# Designing a nanobody against YkuV

The target is the thiol-disulfide oxidoreductase YkuV.

Target sequence: MKLRQPMPELTGEKAWLNGEVTREQLIGEKPTLIHFWSISCHLCKEAMPQVNEFRDKYQDQLNVVAVHMPRSEDDLDPGKIKETAAEHDITQPIFVDSDHALTDAFENEYVPAYYVFDKTGQLRHFQAGGSGMKMLEKRVNRVLAETE

Starting nanobody, numbered sequentially along the chain: QVQLVESGGGLVQPGGSLRLSCAASGSSFRFRIMGWYRQAPGKQRELVAHITGRGRTKYADSVKGRFTISRDNAKNTVYLQMNSLKPEDTAVYYCNERPRWGDGGKDDPDDKYASWGQGTQVTVSS

In silico complex, binder last:
């Protein structure tokens, strides 16, 4: 995705875990963090405590949505996805992207990956890999300051 | 490890057509980004086209409108239909599988997990 492109519709899921959300519900009042992860992704799991900290710290100011992006057939097991999400305290809505519908709509090639949208649903920041959580927080805070 | 075998290269006149095929081994083909690259003598290898598991495509500007990448996930095969061939298209064409990420981009760049075929020669000449 390019900066300022609109958030794709959140459709084509195999399932939702922890409730479901629509793009319409995410746009208007709050910025949104959408993050891609996989049950086979070690760096995703190592970074998850910091994602959870953002979710909890900014819960009234920031929407957080997880996308499970499989990398192989072994990543498709619904029981493993649910179990791993629980083990890592991923309590936000999880779009289960078993067919890569949302992966392709985002043009996402990596896990972990993080997409920050402003309250109008425009992309303001993208980063991939496990080592940028301080930068992610800076970009989230910048977008949060703009909505005040 | 994925193995990739290209076929369909050959000698063709300017304005002609060829269809390249690449058979991929292994499981999980439908989740992989597949591509065609080419390398002419004395030049760097360059992207020609790539295609996602669901069929989203990207092309180099030099081949847009003339080349079409496609895939058959049931056969683990990716194709390159090359129309309106020019002498400048003369190169060895390589099938490539771009890595999906294992543990992301910290210190594990995509080249470590990339797979390449051995190539097939395309020659466009009178």
């Amino acid at each position: 995705m390019k900066l300022r492109q609109p958030m794709p519709e959140l459709t084509g899921e195999k399932a939702w875990l922890n409730g479901e959300v629509t793009r319409e519900q995410l746009i208007g009042e709050k910025p949104t963090l959408i993050h891609f992860w996989s049950i086979s992704c070690h760096l995703c799991k190592e970074a998850m405590p910091q994602v959870n900290e953002f979710r909890d710290k900014y819960q009234d100011q920031l929407n957080v949505v997880a996308v499970h992006m499989p990398r192989s057939e072994d990543d498709l097991d619904p029981g493993k996805i649910k179990e791993t999400a629980a083990e890592h305290d991923i309590t936000q809505p999880i779009f289960v992207d078993s067919d890569h519908a949302l992966t392709d709509a985002f043009e996402n090639e990596y896990v972990p990956a993080y997409y920050v949208f402003d309250k109008t649903g425009q992309l303001r920041h993208f980063q991939a890999g496990g080592s940028g959580m301080k930068m992610l927080e800076k970009r989230v805070n910048r977008v949060l300051a703009e909505t005040e | 490890q994925v193995q990739l075998v290209e076929s369909g290269g050959g000698l063709v006149q300017p304005g002609g057509s060829l269809r390249l095929s690449c058979a991929a081994s292994g499981s999980s083909f439908r989740f992989r980004i597949m591509g065609w690259y080419r390398q002419a003598p004395g030049k760097q290898r360059e992207l020609v086209a790539h295609i996602t598991g669901r069929g989203r495509t990207k092309y180099a500007d030099s081949v847009k409108g003339r080349f079409t990448i496609s895939r058959d996930n049931a056969k683990n095969t990716v194709y390159l239909q090359m129309n309106s061939l020019k002498p400048e298209d003369t190169a060895v064409y390589y099938c490539n599988e771009r890595p999906r990420w294992g543990d992301g981009g910290k210190d594990d760049p995509d080249d470590k997990y990339a797979s390449w075929g051995q190539g097939t020669q395309v020659t466009v000449s009178s």

All structures and binding outcomes here come from computation, and none from experiment.

## The middle of CDR3

Is a binder carrying both W101H and G102E expected to keep, gain or lose binding?

Result: It is likely to gain binding. Like the tryptophan, H101 rests against target Y110, but its backbone also hydrogen-bonds to the backbones of target E109 and V111. Where glycine made no lasting contact, E102 lies against target C41 and L43 and hydrogen-bonds to the backbone of H42 and L43. These gains seem to outweigh binder R100 leaving target R71, though this mutant cannot divide the credit. Both mutations enter the current lead.

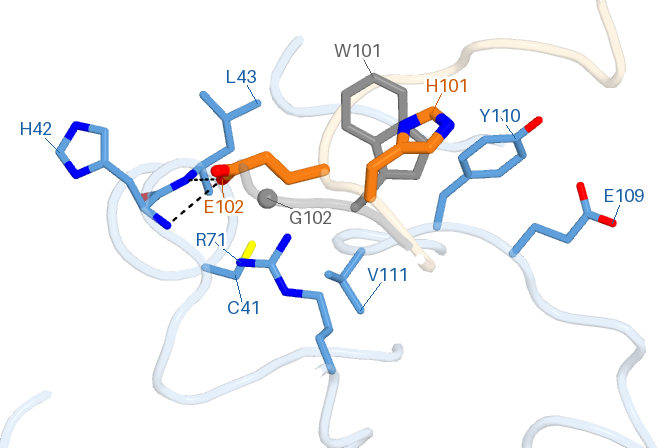
W101H and G102E near target C41, H42, L43 and E109 to V111, with the old binder overlaid on the new pose, old side chains gray, new ones orange and target residues blue. Here and below, any dashes link polar atoms that lie close in one sampled model; some don't hold up in repeat predictions, and the text doesn't count them.

Would D103G, the next position along CDR3, disrupt binding?

Result: No, it is predicted to enhance binding. In the current lead, the aspartate has no stable partner. Glycine forms backbone hydrogen bonds with target V111 and G129, probably because having no side chain lets the loop come close. D103G is carried forward.

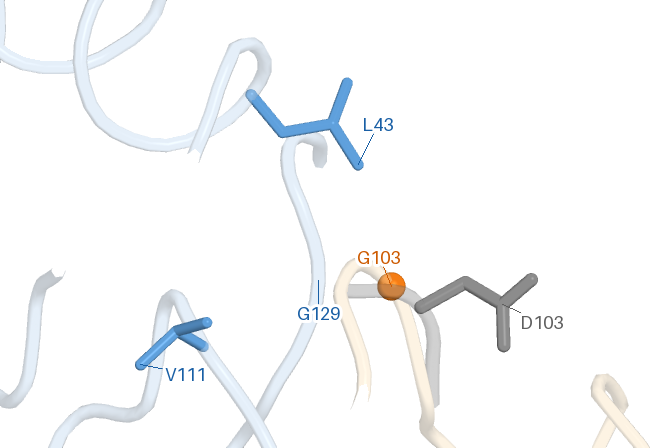
D103G with target L43, V111 and G129.

If you tried E102G and G103D together, what outcome would you anticipate?

Result: A large predicted decline. Binder position 102 gives up target C41, H42 and L43, along with a salt bridge to R71, while D103 only grazes target G129 and G130. The backbone bonds from binder positions 101 and 103 vanish too. Histidine at 101 apparently cannot hold this loop in place alone. The current lead stands.

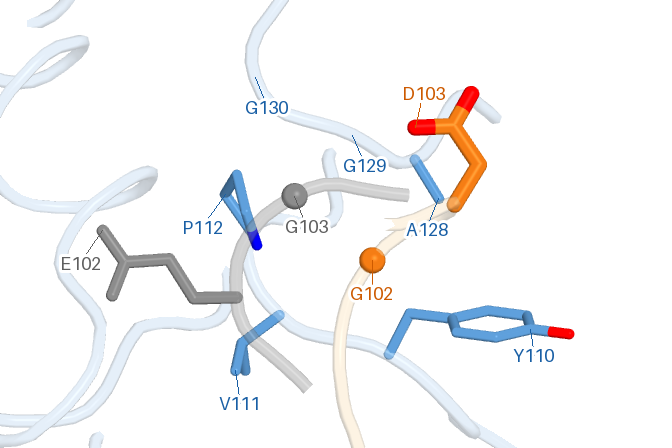
E102G and G103D near target Y110 to P112 and A128 to G130, with the old binder overlaid on the new pose.

## Contacts with target S72, E73 and H100 to E109

Is S28D, in CDR1, likely to hurt the interaction?

Result: No, it should actually help. Serine and aspartate both sit against target S72 and hydrogen-bond to the backbone of E73. The aspartate also brings a negative charge near that glutamate, normally a drawback, so the contacts do not explain the gain. S28D joins the current lead.

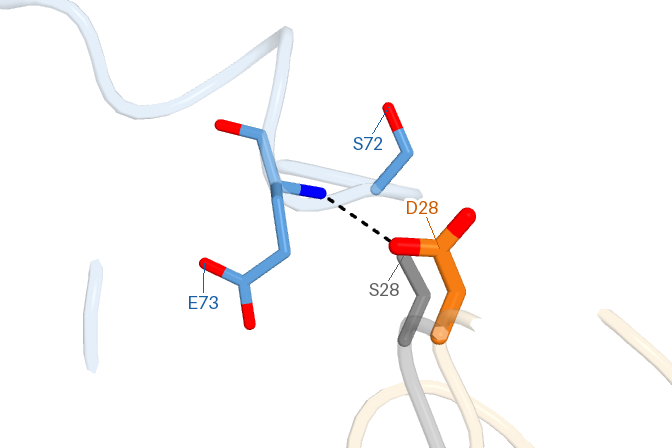
S28D beside target S72 and E73.

Which direction does predicted binding move with R100L in CDR3?

Result: Downward. The arginine stretches across target M69, H100, T103 and E109, with a salt bridge to D104 and hydrogen bonds to H100 and the N108 backbone. Leucine touches only target M69, R71 and E109. A shorter, wholly nonpolar side chain probably fills this partly polar site less well. Arginine stays.

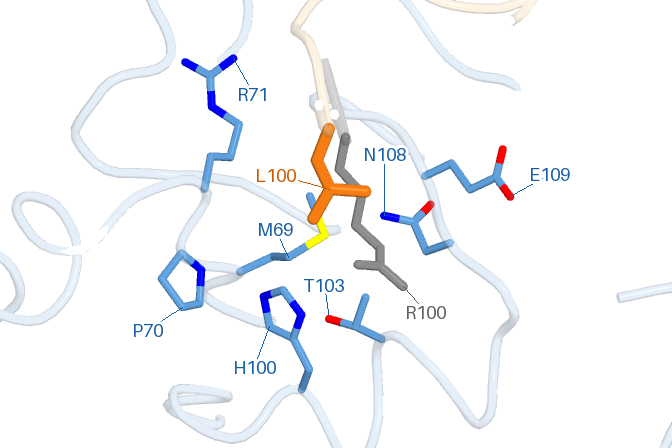
R100L among target M69, R71, H100, T103, N108 and E109.

Should we expect T52R, in CDR2, to keep, gain or lose binding?

Result: It is likely to lose a great deal. Threonine sits against target D104 and hydrogen-bonds to it. Arginine reaches on to target E107 and forms a salt bridge with E109, but the hydrogen bond to D104 goes, and binder R54 no longer rests on that residue. A close fit at D104 seems worth more than an added charge pair. Threonine is retained.

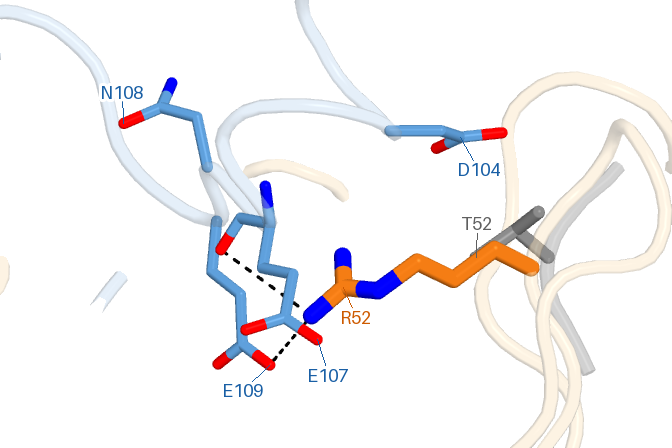
T52R with target D104 and E107 to E109.

Would the neighboring CDR2 mutation G53S disrupt binding?

Result: Yes, severely, according to the prediction. Glycine has no lasting contact, whereas serine hydrogen-bonds to target H100 and D104. However, binder R100 loses both its packing and its hydrogen bond with target H100. Even a small side chain here may crowd an arrangement that already fits. The mutation is dropped.

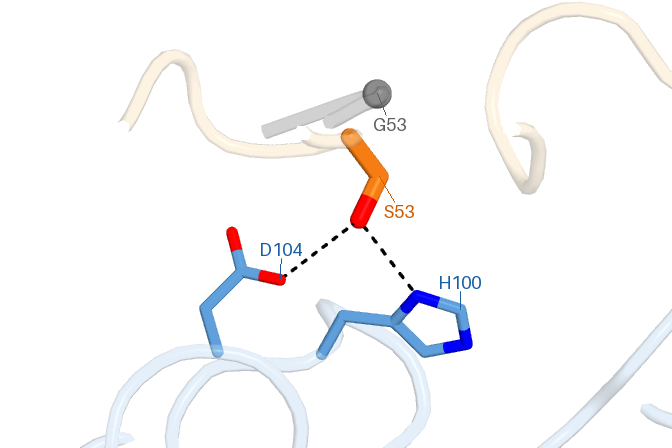
G53S beside target H100 and D104.

## CDR3 and its neighbors

What would you anticipate from G104L in the binder's CDR3?

Result: A predicted decline. Glycine only brushes target Y110 and A128, and leucine does settle against Y110. Yet binder G103 loses its backbone bond to target G129, and binder R100 its hydrogen bond to target H100. The added bulk probably shifts the loop, so the current lead keeps glycine.

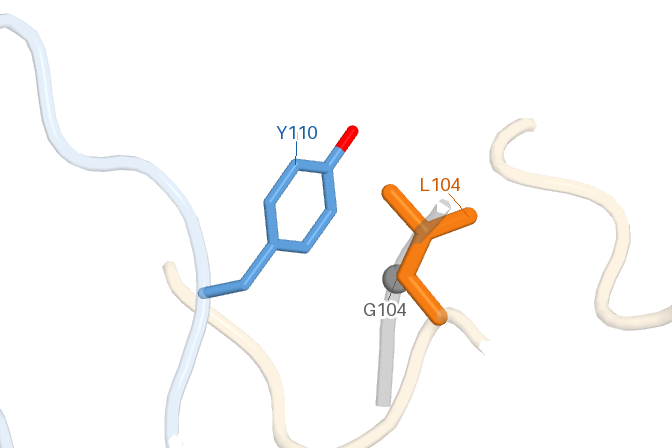
G104L next to target Y110.

Are R98N and H101Y, made together in CDR3, likely to hurt the interaction?

Result: Yes, they likely hurt it. Asparagine cannot replace the salt bridge from binder R98 to target E109, and scarcely reaches Y110. Tyrosine lies against target R71, giving up the contact with Y110 and the backbone bonds to E109 and V111. Either loss could be responsible, and neither mutation is kept.

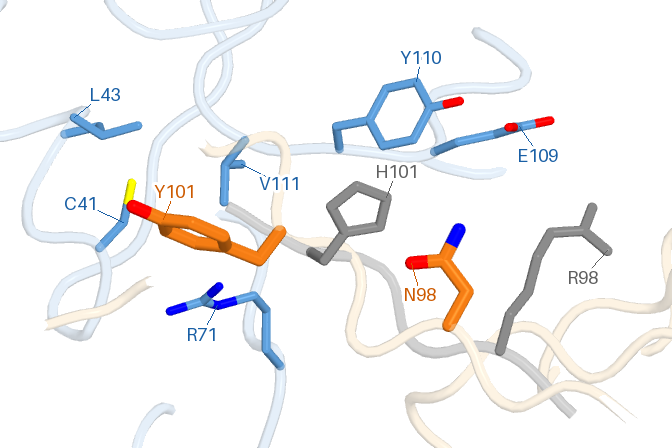
R98N and H101Y with target R71, E109, Y110 and V111.

Which way does predicted binding move when G53S is paired with G105P in CDR3?

Result: Downward. Neither glycine has a regular partner. Proline now meets target Y110, and serine contacts and hydrogen-bonds to target H100. Binder R100 again loses its hydrogen bond to that histidine, while binder T52 and R56 stop packing against target D104. The decline is smaller than with G53S alone, so proline may compensate in part, but the pair is set aside.

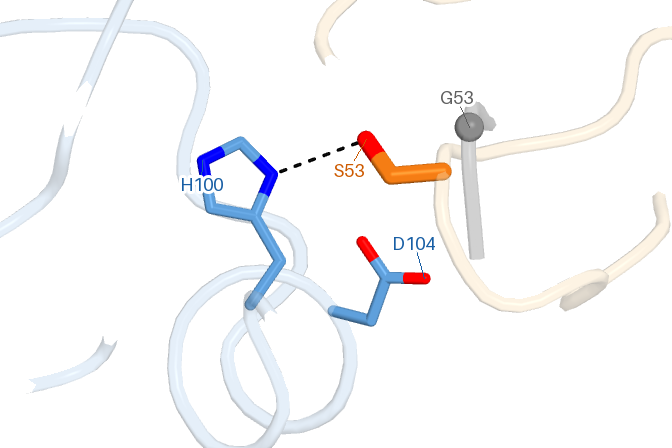
G53S, from the double mutant, beside target H100 and D104.

Is a CDR3 mutant with R100L and E102A expected to keep, gain or lose binding?

Result: It is likely to lose heavily. Leucine touches target M69, H100 and E109 and gains a backbone bond with Y110, but lacks arginine's contact with T103 and salt bridge to D104. Alanine holds none of glutamate's contacts with target C41 to L43 or R71. The drop exceeds that of R100L alone, suggesting that E102 matters in its own right. The current lead is unchanged.

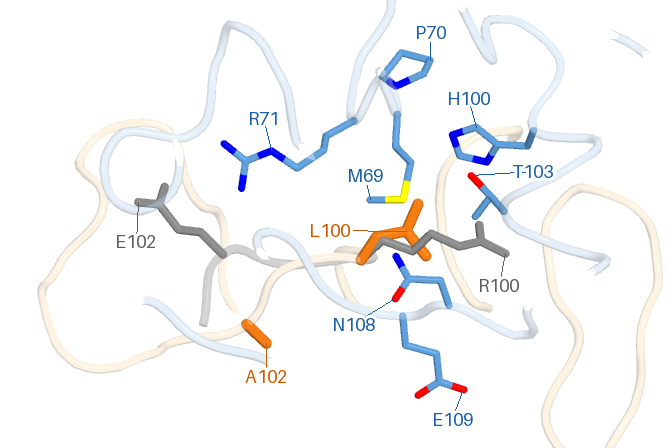
R100L and E102A, shown with target M69, R71, H100, T103, N108 and E109.

## CDR1

Would R30Y disrupt binding?

Result: No, the prediction is for stronger binding. Arginine forms a salt bridge with target E73. Tyrosine instead lies against target D99 and hydrogen-bonds to its backbone. A snug ring may be worth more here than a flexible charge pair, which has to compete with water. R30Y becomes part of the current lead.

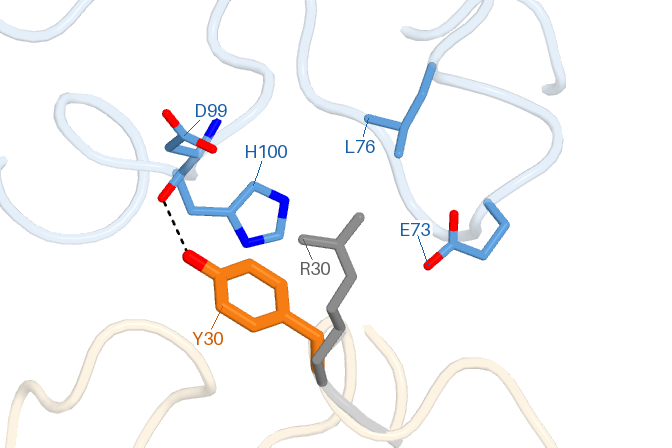
R30Y with target E73, L76, D99 and H100.

If you tried F31L next door, what would you anticipate?

Result: A predicted decline. Phenylalanine spans target P70, R71, S72, E73, L76 and H100, and leucine keeps only S72 and H100. Binder Y30 also loses its hold on target D99. The broad ring probably both fills this site and positions its neighbor, and it stays.

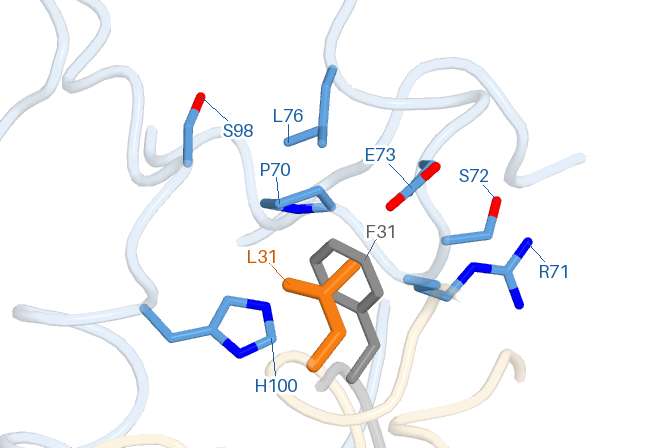
F31L among target P70 to E73, L76 and H100.

## CDR3 positions 100 to 102

Is H101I likely to hurt the interaction?

Result: No, the interaction probably stays about the same. Isoleucine preserves the backbone bonds to target E109 and V111 and the contact with Y110, although binder D110 loses a hydrogen bond to that tyrosine. Backbone placement seems to matter more at this position than histidine's own chemistry. With no clear gain, histidine remains.

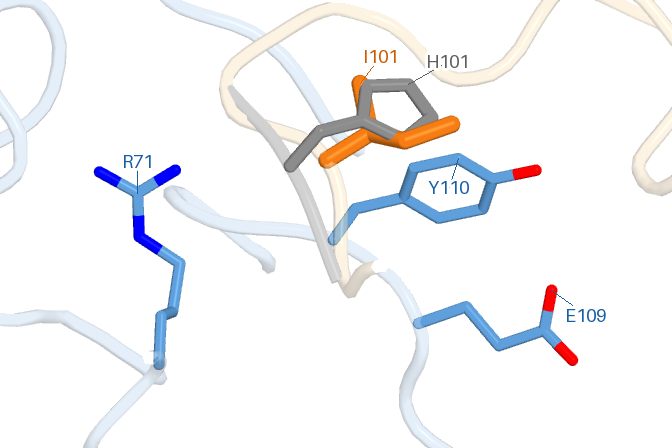
H101I with target R71, E109 and Y110.

Which direction does predicted binding move with E102A alone?

Result: Downward. Alanine still touches target L43 but loses C41, H42, the hydrogen bonds to the backbone and the salt bridge to R71. Binder G103 also lets go of target G129. Backbone NH groups at the start of a helix often welcome a carboxylate, which may be why glutamate suits target H42 and L43. It is retained.

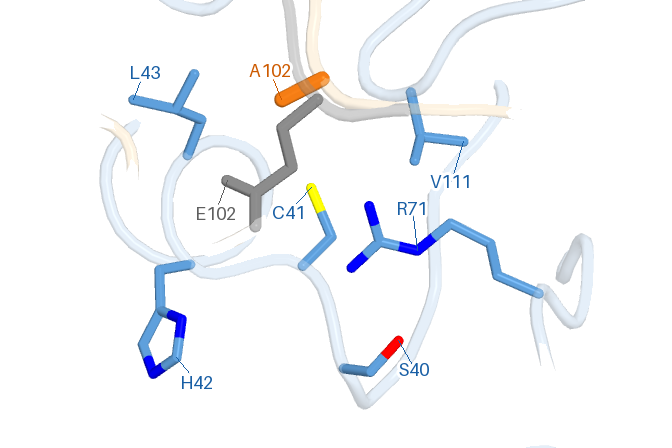
E102A beside target C41, H42, L43 and R71.

Do we expect R100Y to keep, gain or lose binding?

Result: It is likely to keep about the same binding. Tyrosine covers target M69, H100, T103 and E109 as arginine does, and adds contact with R71, including a hydrogen bond involving backbone. The salt bridge to target D104 and the hydrogen bonds to H100 and N108 go, as does the backbone bond from binder H101 to target E109. Set beside leucine, this suggests that broad coverage counts for more than positive charge. The current lead keeps arginine.

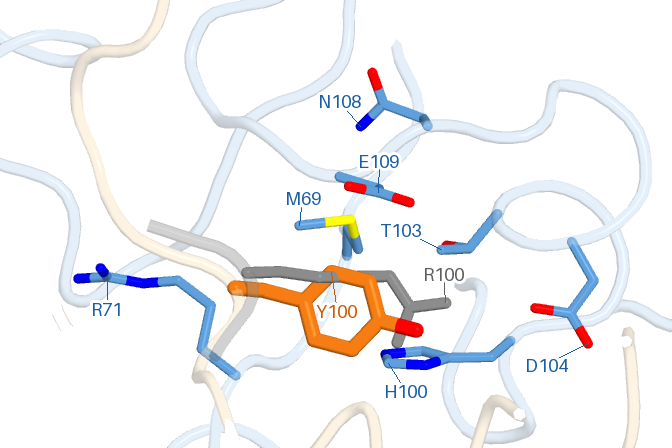
R100Y among target M69, R71, H100, T103, D104, N108 and E109.

## What YkuV wants from a binder

The best design overall carries S28D, R30Y, W101H, G102E and D103G. It is predicted to bind far better than the starting nanobody, with a confidently modelled interface.

Final sequence: QVQLVESGGGLVQPGGSLRLSCAASGSDFYFRIMGWYRQAPGKQRELVAHITGRGRTKYADSVKGRFTISRDNAKNTVYLQMNSLKPEDTAVYYCNERPRHEGGGKDDPDDKYASWGQGTQVTVSS

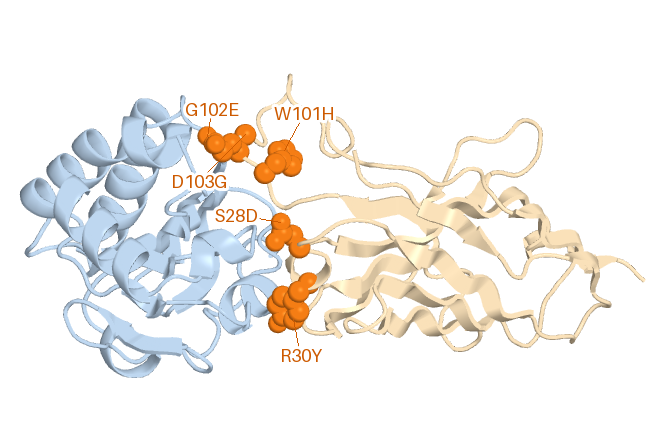
The whole final complex, with the target pale blue, the binder pale orange and side chains that differ from the start as orange spheres.

The predictions favor a CDR3 whose backbone pairs with target E109, V111 and G129. Histidine or isoleucine serves at binder position 101, and glycine suits 103 and 104. Position 102 favors glutamate, reaching the target's H42 and L43 backbone and R71. Position 100 does best with a large side chain, arginine or tyrosine, spanning target M69, H100, T103 and E109. Binder R98 pairs with target E109, though its contribution is not isolated.

In CDR1, the predictions favor phenylalanine at 31 against target P70 to E73, L76 and H100, tyrosine at 30 against target D99, and, for unclear reasons, aspartate at 28. In CDR2, they favor compact T52 on target D104 and glycine at 53, with binder R54 and R56 alongside at target D99, D104 and E107.

They disfavor shrinking binder F31, R100 or E102, and adding bulk at binder positions 52, 53 or 104, where new contacts come at the expense of existing ones.